User: The target is cytoplasmic cystatin from Acari.

Target sequence: MFASQVRPEVESRAGKTFAEFTPLKYKTQLVNGVNYFIKVRVGADQHIHIRAHKAFSGEVTFSAHQEDKSLEDEIVHFQ

Starting antibody Fv, numbered sequentially along each chain: VH: EVQLVESGGGVVQPGRSLRLSCAASGFTFSKYLMHWVRQAPGKGPEWVAVIAESAKNKHSADSVKGRFTISRDNSFNTLYLQMNSLGPEDTAVYYCARPTENPGGLTDTDLLDFWGQGTLVTVSS VL: QSVLTQPPSVSGAPGQRVTISCTGSSSNNFFFFFFHWYQQLPGRAPKLLIFDDDERPSGVPDRFSGSKSGTSASLAITGLQTEDEAYYYCQSYDDNLDERVFGGGTKVTVL

Co-folded model of the target and the binder:
């Protein structure tokens, strides 16, 4: 479950430790590899969206995240 | 109405090549990623390849990597599959398939919304 | 063929309920990805039947329903009718292969 592989870096960039880190849904973008955009529950009614890149070689890199998302917020592209 | 019509299938000997075409109509072809999926007789479907809207990014299943090349021509609304070094394991009906469109260029949930009728490729000596 | 396992066949009389299982690997790769279901009538292309685990496209009767629990998905057909005799395939995504993966299919026979 590669979303969990990036949790430490997400927490480091967010400057906080999340109570949970539960991926709920995703979207993809075909690039040189795959960009995964993942809705993650991080606490009671607390969500973030993360972007991570997986190279076709298998290497996973955390790219960015958005905080303060609702369960209902649509996953859309972000830098 | 959305239509996907595959052509170019046939009977070929092992080691030969074929090029499949898929004519698309009823939607804005250039806004969609496009896929090839194949189904061997009596078996479930097997995903083959995907190509991005601009044709710059592609991905293929390991079983066909290096032998098959997906391509597209957005001015003619046509998807292609170049199949080289064909073997008996490539015998299947080949479908082109369209995923859903998603705003912002993200692929939603990996479902394949519309499938063509398929074209049969038989690799036999 | 794939990491998704379906029973090869199920059967029921008209009016009965049948269920088809689709089980992913124990790696839990499918925990976060949706399952979709396709119906394939003889001689025809697969047609989307259920998407995102439990959603029905317009025009699909409500006697078809889907569910997911862990790495397993299930398709239920209630009020079985003779036109339901077909092959049914589950589909998901494998984030190790970065590929769409399909089950081997289940033949539904109406007795």
């Amino acid at each position: 479950m590669f979303a969990s592989q990036v949790r430490p870096e997400v927490e480091s960039r967010a400057g906080k430790t999340f109570a949970e880190f539960t991926p709920l849904k995703y979207k993809t973008q075909l690039v040189n590899g795959v960009n995964y955009f993942i809705k993650v529950r991080v606490g009671a009614d607390q969500h973030i969206h993360i972007r991570a890149h997986k190279a076709f070689s298998g290497e996973v890199t955390f790219s960015a995240h958005q905080e303060d998302k609702s369960l209902e917020d649509e996953i859309v592209h972000f830098q | 109405e959305v239509q996907l019509v595959e052509s170019g299938g046939g009977v070929v000997q092992p080691g030969r090549s074929l090029r499949l075409s898929c004519a698309a109509s009823g939607f804005t072809f250039s806004k969609y990623l496009m896929h090839w999926v194949r189904q061997a007789p009596g078996k479930g479907p097997e995903w083959v390849a995907v190509i991005a809207e601009s044709a710059k990014n592609k991905h293929s299943a390991d079983s066909v990597k290096g032998r098959f090349t997906i391509s597209r021509d957005n001015s003619f609304n046509t998807l292609y599959l170049q199949m080289n070094s064909l073997g008996p394991e490539d015998t299947a009906v080949y479908y082109c398939a369209r995923p859903t469109e998603n705003p912002g260029g993200l692929t939603d949930t990996d479902l394949l919304d519309f499938w063509g009728q398929g074209t049969l490729v038989t690799v036999s000596s | 063929q794939s990491v998704l396992t379906q029973p090869p066949s199920v059967s029921g009389a008209p009016g009965q309920r049948v269920t088809i299982s689709c089980t992913g690997s124990s790696s839990n790769n499918f925990f976060f990805f949706f399952f979709h279901w396709y119906q394939q009538l003889p001689g025809r292309a697969p047609k989307l039947l259920i998407f995102d685990d439990d959603e029905r496209p317009s025009g699909v009767p409500d006697r078809f329903s889907g569910s997911k629990s862990g790495t397993s998905a299930s398709l239920a057909i209630t009020g079985l009718q003779t036109e339901d005799e077909a092959y049914y395939y589950c589909q998901s995504y494998d984030d190790n292969l970065d590929e769409r993966v399909f089950g081997g299919g289940t033949k539904v026979t109406v007795l």

All structures and outcomes here are computed predictions, not laboratory measurements.

What happens in the first round, with VH Thr107 to Ala and VL Asp98 to Phe?

Model: The pair is favored by the calculation and becomes the parent sequence. In CDR-L3, Phe98 gives up aspartate's salt bridge to target Lys54 and hydrogen bond to Tyr36, but extends its packing from target Val34 and Lys54 to Ala55 and Phe56. A ring plausibly suits this largely nonpolar patch. In CDR-H3, Ala107 keeps the backbone hydrogen bond to target Thr28.

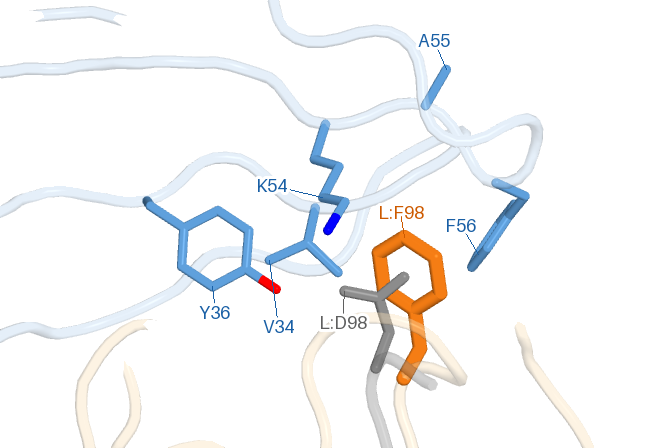
VL Asp98 to Phe, old side chain gray and new orange, with target Val34, Tyr36, Lys54, Ala55 and Phe56 in blue. Here and below, any dashes link polar atoms that lie close in one sampled model; some don't hold up in repeat predictions, and the text doesn't count them.

User: What about VH Val50 to Trp with VL Phe98 to Trp?

Model: Predicted binding is about the same, so the parent sequence stays. VH Trp50, in CDR-H2, meets target Leu30 as valine did, while VL Trp98 trades target Val34 for Gly58. The antibody repositions, gaining some contacts and losing others.

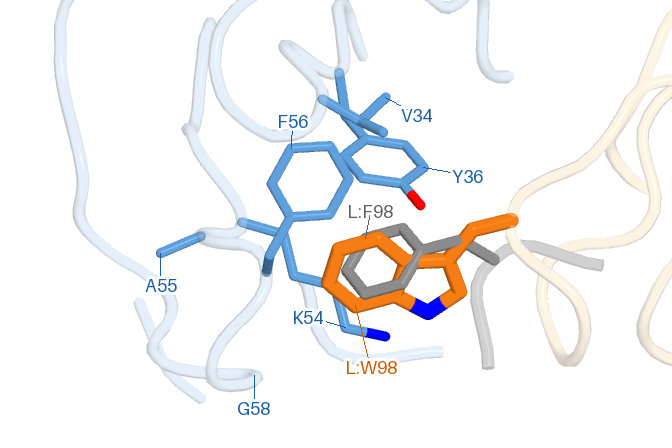
VL Phe98 to Trp near target Val34, Lys54, Phe56 and Gly58.

User: And VH Ile51 to Thr with VH Asp110 to Arg?

Model: This is a poorer predicted binder and is dropped. VH position 51 only grazes target Leu30 either way. In CDR-H3, Arg110 rests against target Tyr26, where aspartate had no lasting contact. The contacts don't explain the decline.

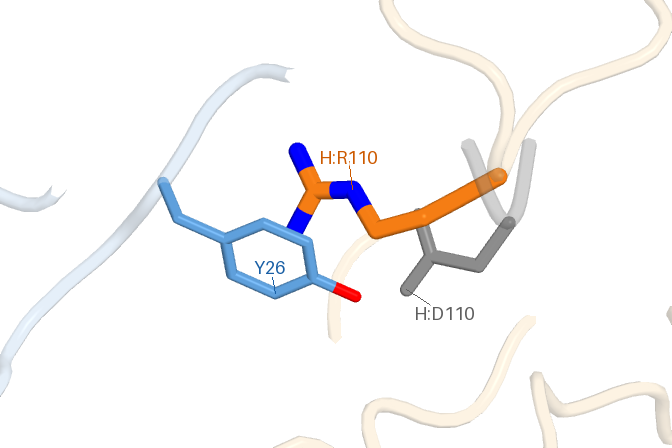
VH Asp110 to Arg beside target Tyr26.

User: How do VH His59 to Tyr and VL Asp95 to Gln fare?

Model: They are predicted to destabilize the complex greatly, and neither is kept. VL Gln95 retains a backbone hydrogen bond to target Lys54 and reaches Phe2, but being neutral it loses the Lys54 salt bridge, a plausible cost. VH Tyr59 lies against target Phe56 like histidine, though its larger ring could also matter.

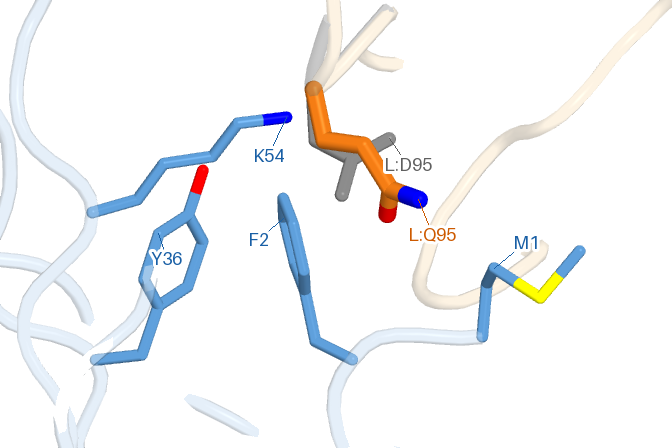
VL Asp95 to Gln with target Phe2, Tyr36 and Lys54.

User: What comes of VH Pro103 to Arg and VL Phe34 to Asn?

Model: The calculation has no real preference, so the parent sequence stands. VH Arg103 adds a salt bridge to target Glu74 and a backbone hydrogen bond to Lys27. In CDR-L1, the small, polar Asn34 loses phenylalanine's packing against target Lys25. Gain and loss may cancel.

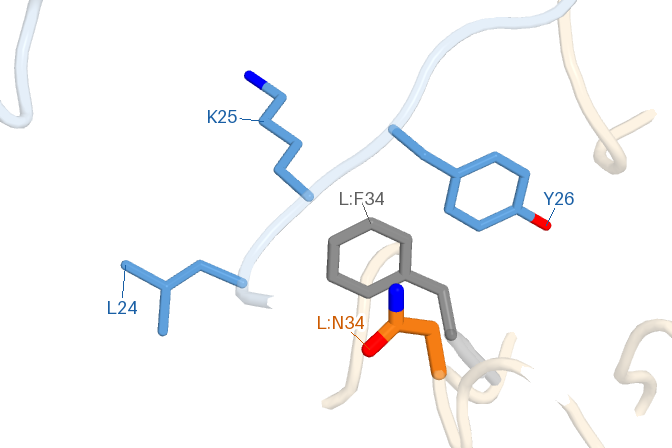
VL Phe34 to Asn beside target Leu24, Lys25 and Tyr26.

User: Suppose the swaps are VL Phe33 to Val and VL Phe34 to Met?

Model: They are predicted to stabilize the complex, and both carry forward. VL Met34 covers target Tyr26 as well as Lys25, perhaps because a flexible, nonpolar chain fits along this strand better than a rigid ring. VL position 33 has no consistent contact before or after. Elsewhere, VL Phe31 reaches target Pro23, while VH Ala107 loses its bond to target Thr28.

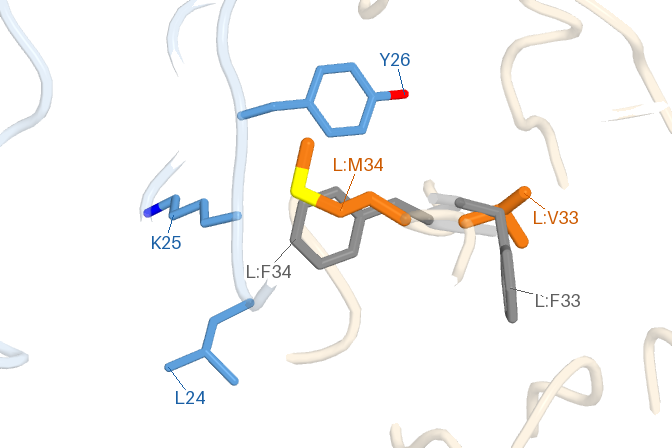
VL Phe34 to Met and Phe33 to Val with target Leu24, Lys25 and Tyr26.

User: How about VH Asp108 to Thr with VL Phe98 to Leu?

Model: This round is disfavored by the calculation and set aside. VH position 108 only brushes target Lys27 in either form. VL Leu98 keeps target Val34 and Phe56 but loses Lys54, and the salt bridge from VL Asp95 to that lysine goes too. The ring may help hold the lysine in place.

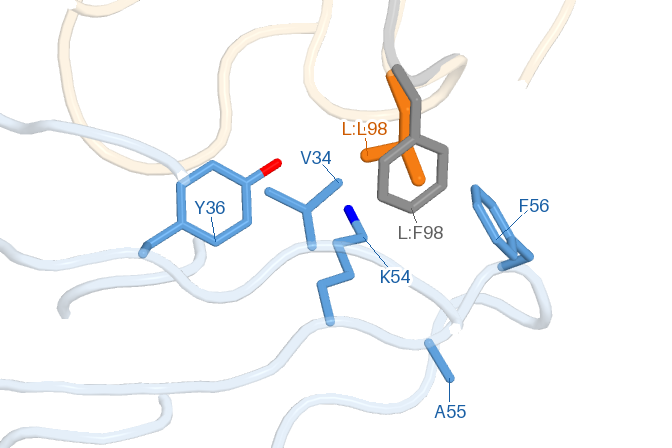
VL Phe98 to Leu among target Val34, Lys54 and Phe56.

User: What do VL Phe30 to Gly and VL Phe32 to Leu do?

Model: Predicted stability is essentially unchanged, and the parent sequence remains. VL position 30 loses target Phe2, Tyr26 and Tyr36, and VL position 32 loses the target stretch from Pro23 to Tyr26. VH Ala107 regains its bond to target Thr28. Either that compensates, or these rings contribute less than their contacts suggest.

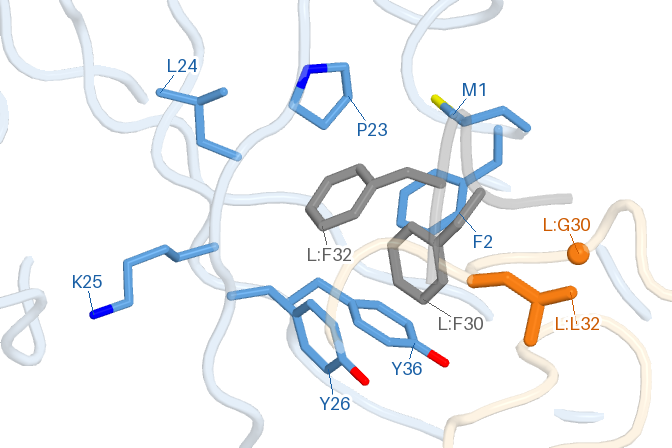
VL Phe32 to Leu and Phe30 to Gly near target Phe2, Pro23, Tyr26 and Tyr36.

User: And VL Phe98 to Trp together with VL Arg100 to Tyr?

Model: That is a far poorer predicted binder and is discarded. VL Trp98 touches the same target residues as phenylalanine, and VL position 100 has no stable target contact either way. VL Phe31 leaves target Pro23, but that hardly explains so large a drop.

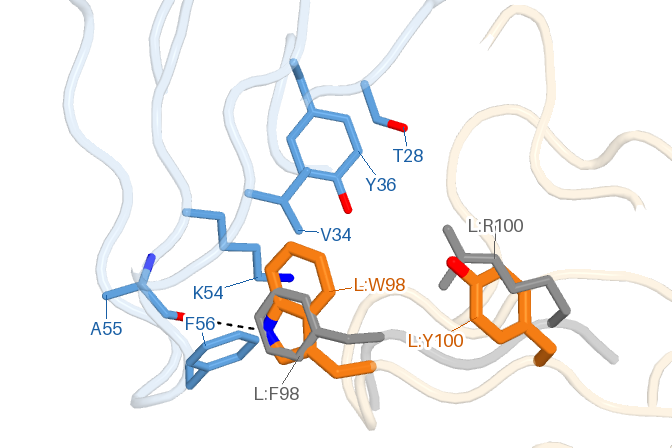
VL Phe98 to Trp and Arg100 to Tyr with target Thr28, Val34, Lys54 and Phe56.

User: What follows from VH Ala107 to Val and VL Leu97 to Phe?

Model: The result is a better predicted binder and the new parent sequence. Where alanine merely skimmed target Thr28, VH Val107 nestles against target Lys27, Phe37 and His77, taking over the first two from VH Leu106. Its branched, nonpolar side chain seems to suit this surface. VL Val33 also picks up target Pro23 and Leu24. VL Phe97 makes no lasting contact, though it could help indirectly.

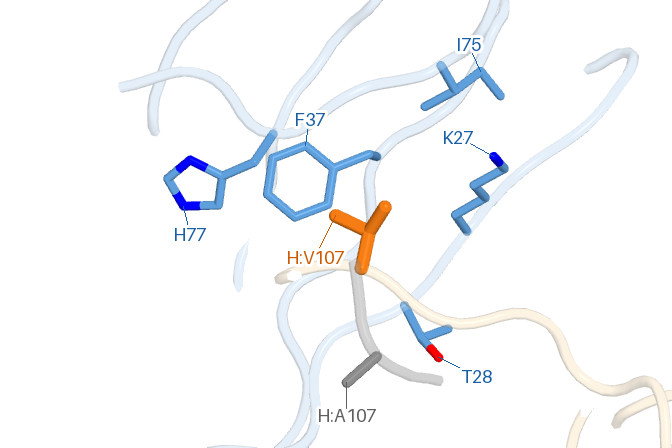
VH Ala107 to Val with target Lys27, Thr28, Phe37 and His77.

User: How does VH His59 to Tyr go with VL Tyr93 to Arg?

Model: The pair is strongly disfavored by the calculation and is not retained. VL Arg93 still hydrogen bonds to target Tyr36 but loses the ring's packing against target Tyr26 and Tyr36. The binding geometry changes, and VH Leu106 displaces Val107 from target Lys27 and Phe37. Lost aromatic packing is a likely cost, although VH Tyr59, still against target Phe56, appears in another steep decline.

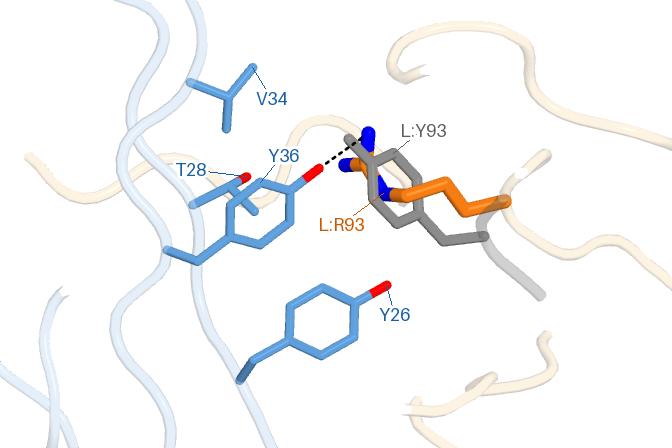
VL Tyr93 to Arg near target Tyr26, Thr28, Val34 and Tyr36.

User: What about VH Val50 to Pro and VL Phe98 to Leu?

Model: They are predicted to destabilize the complex sharply, so the parent sequence holds. VL Leu98 again loses target Lys54, and a salt bridge between VL Glu55 and target Lys25 disappears. VH Pro50 preserves the contact with target Leu30, but proline lacks a backbone hydrogen bond donor and may disturb its own strand.

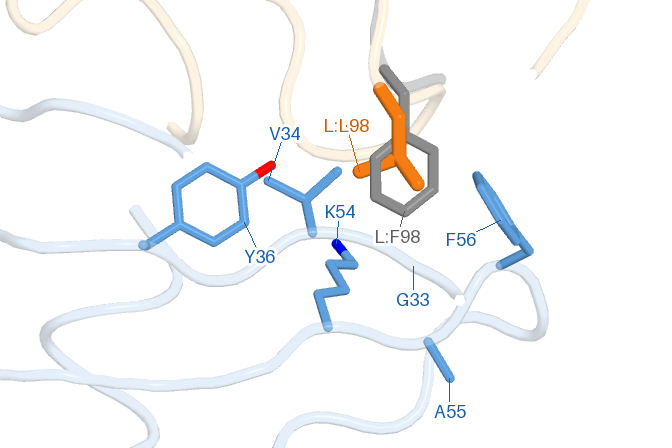
VL Phe98 to Leu beside target Val34, Tyr36, Lys54 and Phe56.

User: And a round with VH Thr109 to Ser and VH Leu111 to Asn?

Model: It is favored by the calculation, and both swaps join the parent sequence. VH Ser109 has less contact with target Lys27 than threonine had, and VH position 111 has no persistent target partner. However, VH Asp108 gains a backbone hydrogen bond to target Thr28, and VH Ala52 replaces Val50 against target Leu30. The more polar pair may let CDR-H3 settle better along the target strand.

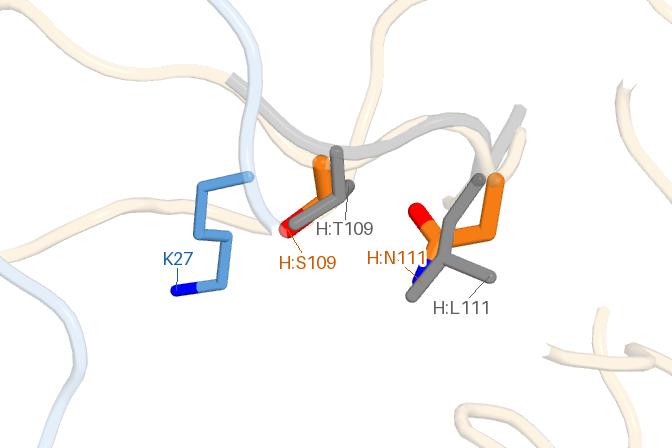
VH Thr109 to Ser and Leu111 to Asn with target Lys27.

User: What is the effect of VH His59 to Ala and VL Met34 to Tyr?

Model: They give a much poorer predicted binder and are left behind. VH Ala59 no longer reaches target Phe56. VL Tyr34 keeps target Lys25 and Tyr26 and adds a hydrogen bond to the latter's backbone, so the missing histidine ring is the likelier cause, though the swaps can't be separated.

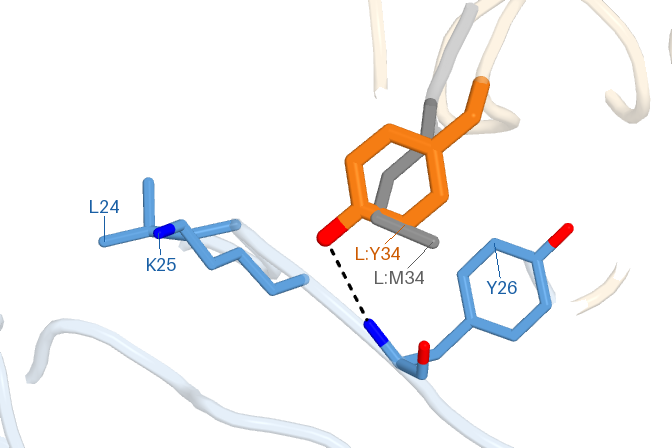
VL Met34 to Tyr alongside target Leu24, Lys25 and Tyr26.

User: How do VL Tyr93 to Ala and VL Phe98 to Leu turn out?

Model: They are heavily disfavored by the calculation, and neither is adopted. VL Ala93 loses target Tyr26 and Tyr36, hydrogen bond included, while VL Leu98 holds only target Val34. The antibody moves, and VH Val107 leaves its patch. Removing both rings probably deprives CDR-L3 of its main anchors.

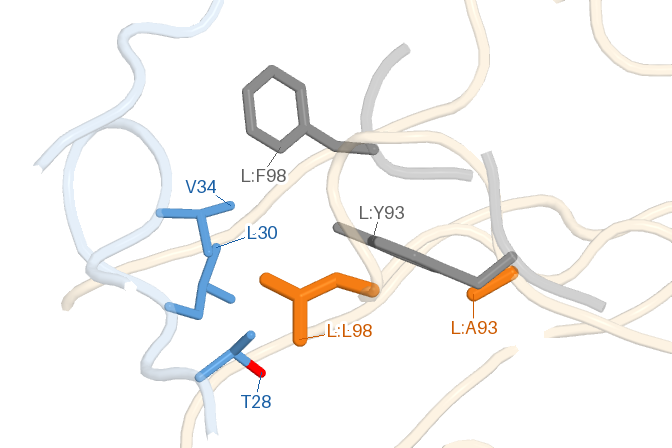
VL Phe98 to Leu and Tyr93 to Ala, the old binder overlaid on the new pose, with target Thr28, Leu30 and Val34.

User: Which design is best overall, and what does this target want from a binder?

Model: The parent sequence from round thirteen, a far better predicted binder than the start, with a confidently modelled interface. It carries VH Val107, Ser109 and Asn111, and VL Val33, Met34, Phe97 and Phe98.

Final sequence: VH: EVQLVESGGGVVQPGRSLRLSCAASGFTFSKYLMHWVRQAPGKGPEWVAVIAESAKNKHSADSVKGRFTISRDNSFNTLYLQMNSLGPEDTAVYYCARPTENPGGLVDSDNLDFWGQGTLVTVSS VL: QSVLTQPPSVSGAPGQRVTISCTGSSSNNFFFVMFHWYQQLPGRAPKLLIFDDDERPSGVPDRFSGSKSGTSASLAITGLQTEDEAYYYCQSYDDNFFERVFGGGTKVTVL

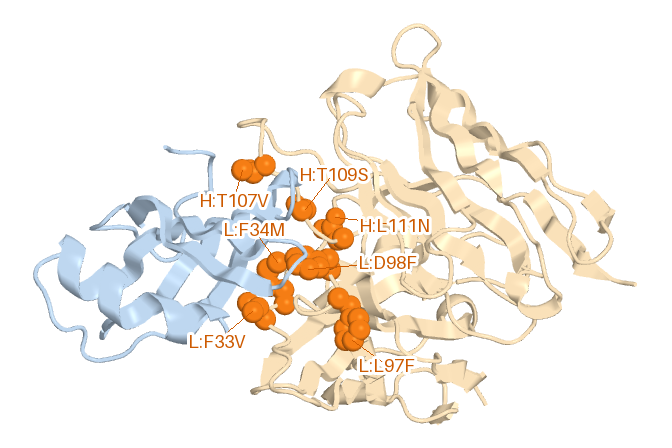
The whole final complex, target pale blue and binder pale orange, with side chains that differ from the start as orange spheres.

Because swaps come in pairs, preferences at single positions are inferences. In CDR-L3, the predictions favor phenylalanine at 98 against target Val34, Lys54 and Phe56, tyrosine at 93 against target Tyr26 and Tyr36, and an acidic residue at 95 for target Lys54. They also favor VH His59 against target Phe56, a flexible nonpolar chain at VL 34 along target Lys25 and Tyr26, and a compact branched one at VH 107 against target Lys27, Phe37 and His77. Small polar residues at VH 109 and 111 accompany backbone pairing with target Thr28.

The predictions argue against replacing VH His59 or VL Tyr93, neutralizing VL Asp95, or shrinking VL Phe98 to leucine, and tryptophan there brings no gain. Proline at VH 50, arginine at VH 110 and tyrosine at VL 100 are also suspect.